Mutations in a minibinder against a Paenibacillus acyltransferase

The target was an acyltransferase from Paenibacillus, possibly a single domain of the enzyme.

Target sequence: MHESMMNQVEELLTSIQQPKRDLQRGVWVRECLTRAGCECGDDLSVGYGAILEYHKPFYRIGKGVRIGCYSYLGPSDSELGIGLILDDRVTLHPYVSLSPNQHIYSAALRNYKGGNQANLIHIGADAAIGTRACIAPGVKIGKKAIIHAGSVVTKDVPDYAIMQGVPAKLVGYLDDLDSNYSKKK

Starting binder sequence: MSKKEEFEEFKEFMMSVYKDLFKEFKFLTPEQIEKLMELVEEVLEENFKKGRLNFFAVQDEVLDEIDKFK

All structures and binding outcomes below are computational predictions, and none was measured experimentally.

1. The first mutant carried F13W and was compared with the reference, meaning the best design so far, initially the starting binder. F13, in the binder's first helix, lay against target R35 and A36. The predicted effect was strongly negative. The mutant could not be placed on the target with confidence, so its contacts were unknown. The larger indole ring may not have fitted a space suited to phenylalanine.

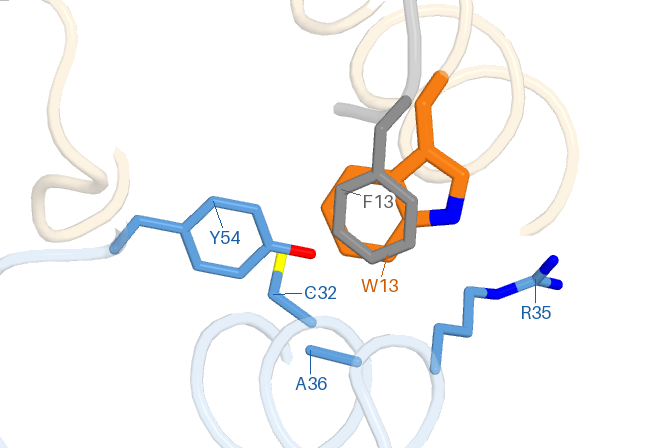
F13W is shown with target C32, R35, A36 and Y54, with the old side chain in gray, the new one in orange and target residues in blue. Here and below, any dashes link polar atoms that lie close in one sampled model; the text counts only contacts that most of the models share.

2. F13Y added a hydroxyl to the same ring beside target R35 and A36. This had a large negative predicted effect, and again no reliable complex emerged. Tyrosine and tryptophan both add bulk and a polar group, which suggested that this site favored a compact, wholly nonpolar ring.

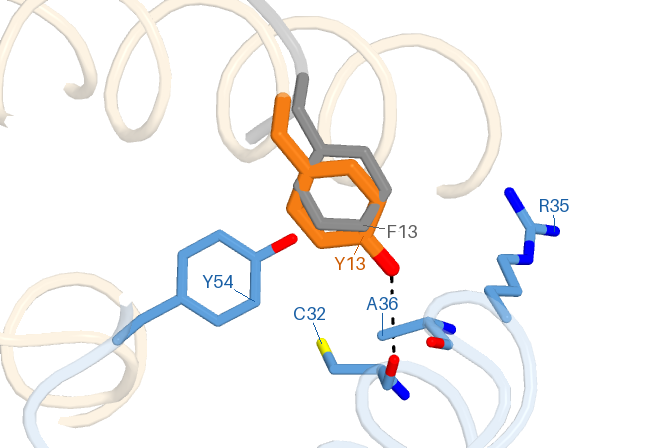
F13Y is shown with target C32, R35, A36 and Y54.

3. Y18F removed the hydroxyl from a first-helix tyrosine that rested on target W28. The effect on predicted binding was sharply negative, and the binder's position became uncertain. The contacts did not explain this, since Y18 had shown no hydrogen bond to the target and the aromatic ring was retained.

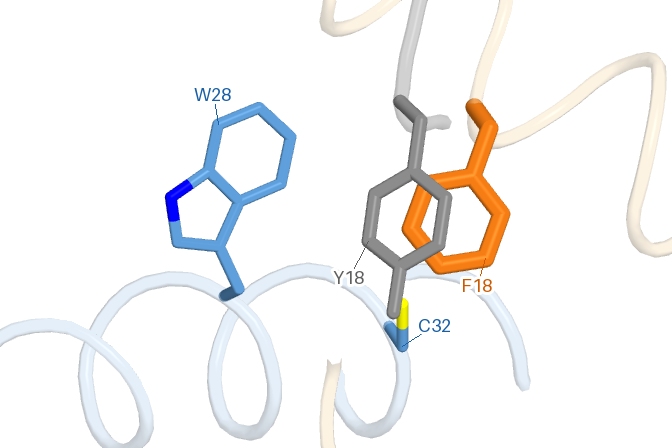
Y18F is shown beside target W28 and C32.

4. F10R put a charged side chain in place of the first-helix phenylalanine that contacted target Y54. Its predicted effect was strongly negative. No dependable binding arrangement was found, possibly because flexible arginine could not reproduce the fit of one aromatic ring against another.

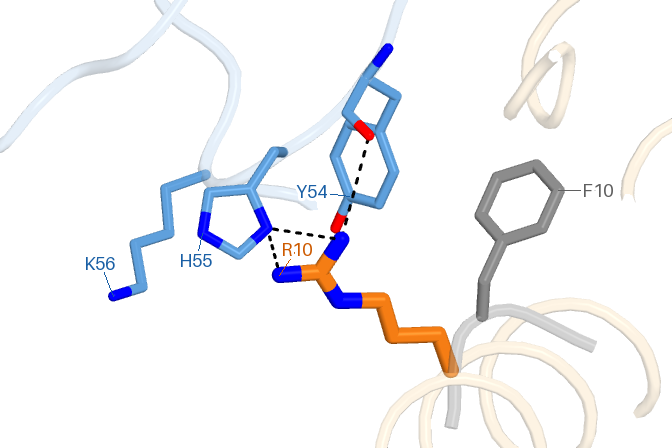
F10R is shown with target Y54, H55 and K56.

5. F22W enlarged another first-helix residue in contact with target W28. The predicted effect was negative. W22 made no consistent contact with the target, and the binder also lost contacts from V17 to R35, L21 to E31 and I66 to W28. Binder F13 newly reached target Y54, and Q59 reached W28. The bigger ring probably disturbed the cluster of side chains around W28, at a cost these gains did not cover.

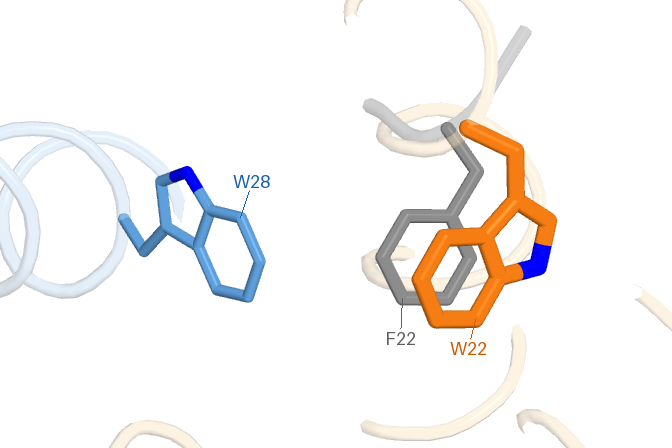
F22W is shown next to target W28.

6. D64W replaced an aspartate in the binder's third helix that formed a salt bridge with target R21. The mutation had a negative predicted effect. W64 only grazed R21, and a separate salt bridge between binder R52 and target E53 disappeared. Losing the negative charge opposite the arginine was a likely cause.

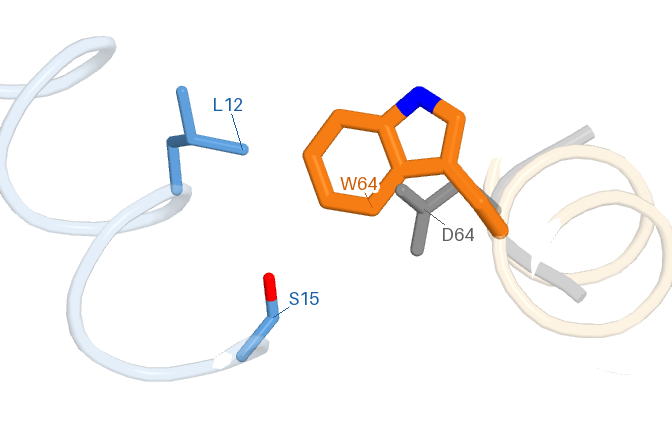
D64W is shown with target L12 and S15, with the old binder superimposed on the new pose.

7. In the next mutant, I66E changed a third-helix isoleucine that leaned on target W28. A large negative effect was predicted, and no trustworthy placement was obtained. A carboxylate is costly to shield from water, so glutamate was probably a poor substitute for a hydrocarbon side chain against the indole.

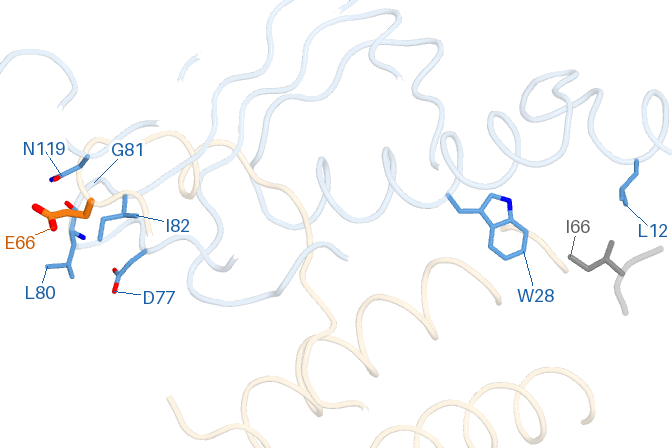
I66E is shown on the reference's pose, with target residues including L12, W28, L80 and I82.

8. D64N exchanged the aspartate paired with target R21 for an amide of similar size. Here the predicted effect was negative. N64 still hydrogen-bonded to R21, but the salt bridge was gone, as were the hydrogen bond from binder E6 to target H55 and the bridge from binder R52 to target E53. Together with D64W, this suggested that the charge mattered and that a neutral hydrogen bond could not replace it.

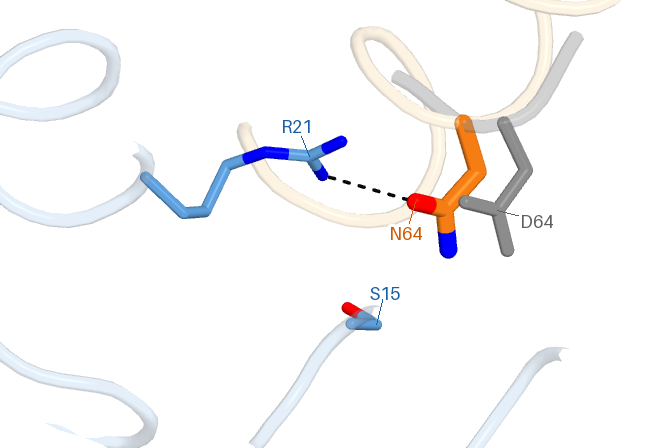
D64N is shown with target S15 and R21, with the old binder superimposed on the new pose.

9. F10L substituted an aliphatic side chain for the binder ring that met target Y54. The predicted effect proved strongly negative, with no well-defined complex. Since leucine fared as poorly as arginine, hydrophobicity alone appeared insufficient, and the flat aromatic face of phenylalanine was probably what suited Y54.

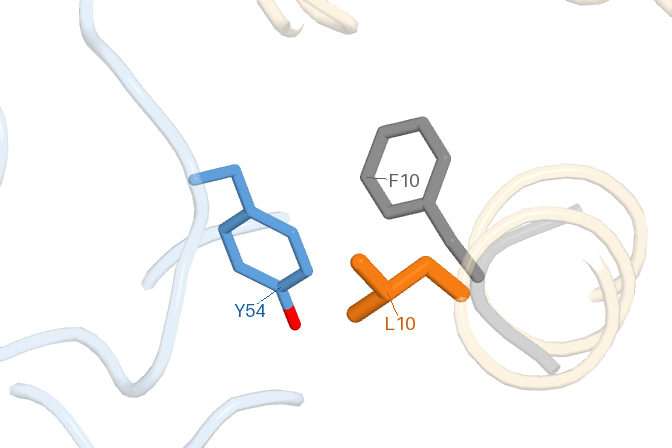
F10L is shown beside target Y54.

10. D60W altered a third-helix aspartate that formed a salt bridge with target R25. For this mutant the computed effect was large and negative. Its position on the target could not be established. The mutation removed a complementary charge and added considerable bulk, and either could have been responsible.

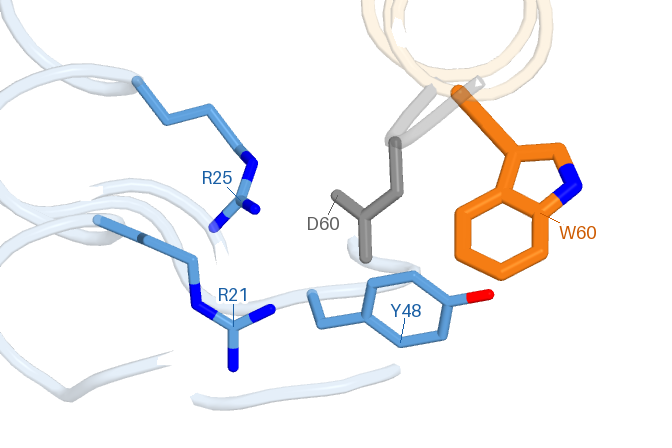
D60W is shown with target R21, R25 and Y48.

11. F56V shortened a residue in the binder loop preceding the third helix. F56 had contacted target V29, V46, A50, I51, L52 and I67. The predicted effect was strongly positive, and this mutant became the reference. V56 retained V29, V46, A50 and L52, gave up I51 and I67, and reached R25. Elsewhere, binder N54 gained a hydrogen bond to the backbone of target A50, while E6 settled against H55 and F13 against Y54. The phenyl ring may have been too large for this hydrophobic pocket, with valine allowing the loop and first helix to sit closer.

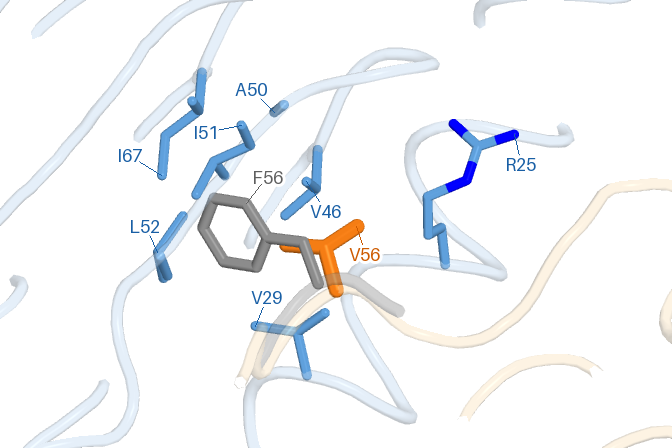
F56V is shown with target R25, V29, V46, A50, I51, L52 and I67.

12. F55Q, made on the F56V reference, changed the neighboring loop residue. F55 touched target C32, L33, A36, L52, E53, Y54, P57 and Y59, and its backbone hydrogen-bonded to that of L52. The outcome was a large negative predicted effect. Q55 kept the backbone bond and the Y54 contact but lost the remaining packing, and binder E6 lost its hold on target H55. New hydrogen bonds formed from Q55 to the backbone of target E53, and from the backbone of binder L53 to E53. These apparently could not compensate for removing a ring from a largely hydrophobic pocket.

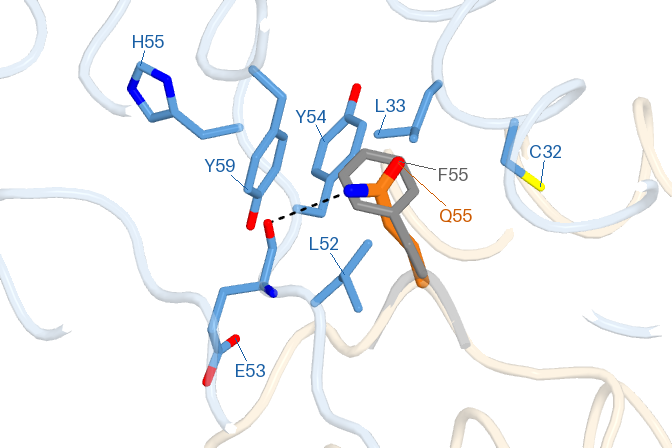
F55Q is shown with target C32, L33, L52, E53, Y54, H55 and Y59.

13. L21A trimmed a first-helix leucine that spanned target W28 and E31. Its effect on predicted binding was negative. A21 still touched W28 but no longer reached E31, so a methyl group probably covered too little of the target helix.

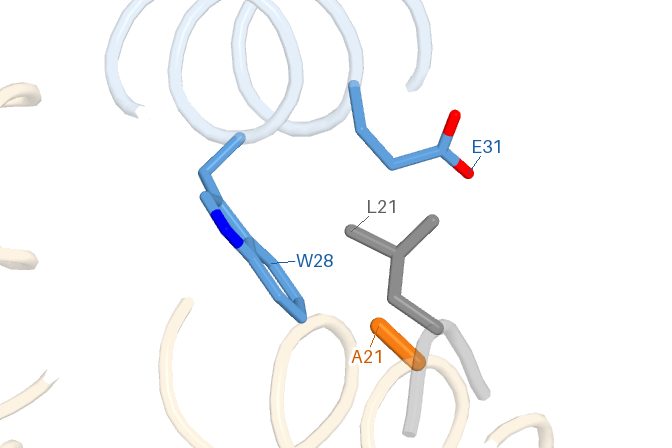
L21A is shown with target W28 and E31.

14. L63F introduced a ring at a third-helix position where leucine lay against target R21, Q24 and W28. A positive effect was predicted, and the mutant, carrying F56V+L63F, became the reference. F63 preserved those contacts and extended to R25. Its broader face probably suited a surface formed by the tryptophan and the long arginine side chains, both of which can interact favorably with aromatic rings.

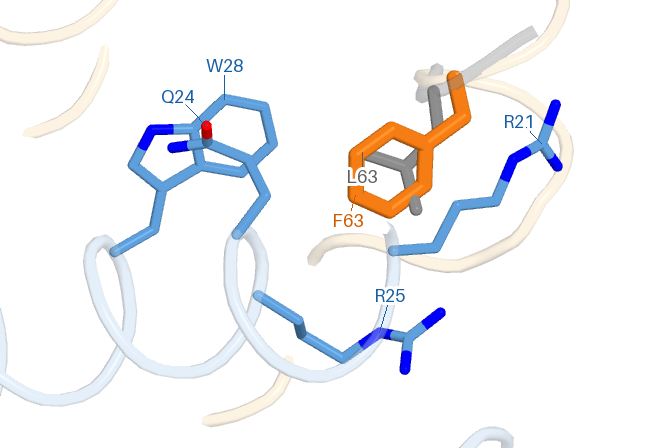
L63F is shown with target R21, Q24, R25 and W28, with the old binder superimposed on the new pose.

15. R52Q neutralized a binder loop residue that rested on target I51 and formed a salt bridge with E53. The predicted effect was essentially neutral, and the reference was retained. Q52 only brushed I51 and E53, and binder D60 lost a contact with target Y48. This salt bridge seemed to contribute little, perhaps because of competition from water. Its loss was therefore unlikely to be the main explanation for the earlier D64 results.

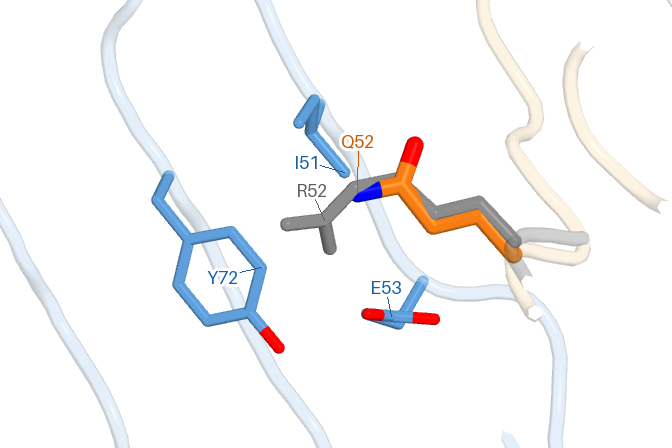
R52Q is shown with target I51, E53 and Y72.

16. L53V changed a binder loop leucine that lay against target Y54 and shared a backbone hydrogen bond with it. The predicted effect was negative. V53 maintained both interactions, and the only contact lost was the packing of binder E6 against target H55. The shorter, beta-branched side chain may have shifted the local fit, but the contacts offered little explanation.

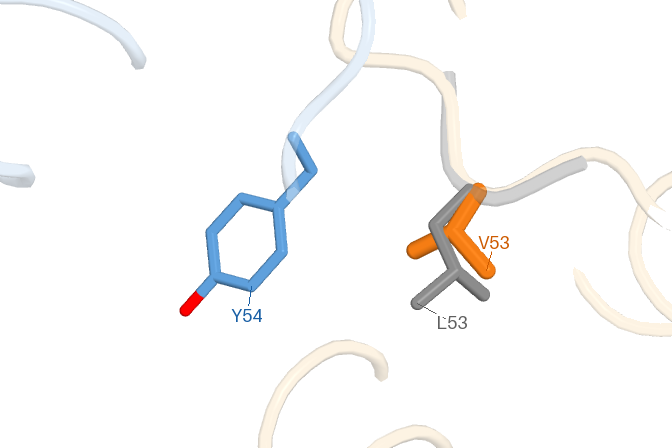
L53V is shown beside target Y54.

17. V17Y enlarged a first-helix valine in contact with target E31, C32 and R35. The predicted effect was negative by a wide margin. Y17 kept these contacts and added W28, but binder D20 no longer lay against R35, and L21 lost E31. The ring probably crowded the space between the binder and target helices, displacing its neighbors.

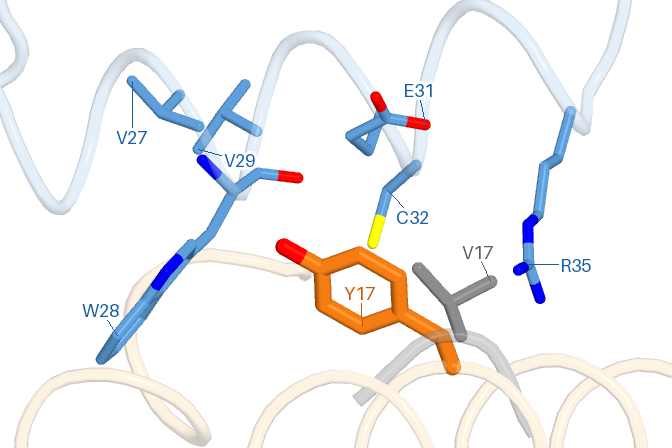
V17Y is shown with target V27, W28, V29, E31, C32 and R35.

The best design overall carried F56V+L63F. Its interface was modelled with confidence, and its predicted binding was far better than that of the starting binder.

Final binder sequence: MSKKEEFEEFKEFMMSVYKDLFKEFKFLTPEQIEKLMELVEEVLEENFKKGRLNFVAVQDEVFDEIDKFK

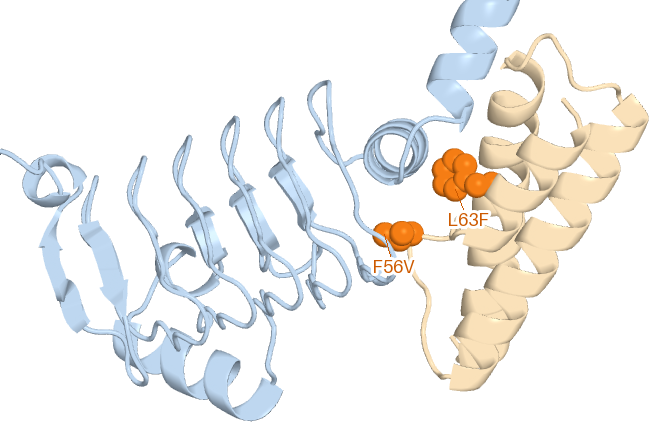
The final complex is shown with the target in pale blue, the binder in pale orange and the mutated side chains V56 and F63 as orange spheres.

The predictions favored a closely fitted hydrophobic surface along the target helix bearing W28, C32 and R35. In the final design, binder Y18, L21, F22, F25, V58, F63 and I66 surrounded W28. Phenylalanine was preferred to leucine at 63 and to tryptophan at 22, leucine to alanine at 21, and isoleucine to glutamate at 66. Y18 was favored with its hydroxyl intact. Toward R35, the predictions favored a compact valine at 17 and phenylalanine at 13, with no added bulk at either position.

Along the target loop from A50 to Y54, the binder's own loop supplied hydrogen bonds to the target backbone through L53, N54 and F55. The favored side chains were phenylalanine at 55 to fill its pocket, the smaller valine at 56, and both F10 and L53 against target Y54. Target R21 favored acidic partners, supplied in the final design by D60, D64 and D67, although D67 was never varied and D60 had initially paired with R25. The charge of binder R52 appeared dispensable.

The predictions thus argued against replacing the nonpolar side chains at 10, 55 or 66 with polar ones, removing the aspartates at 60 or 64, and enlarging residues 13, 17 or 22. They favored matching each side chain to the space available, since extra contacts at one position could come at the expense of its neighbors.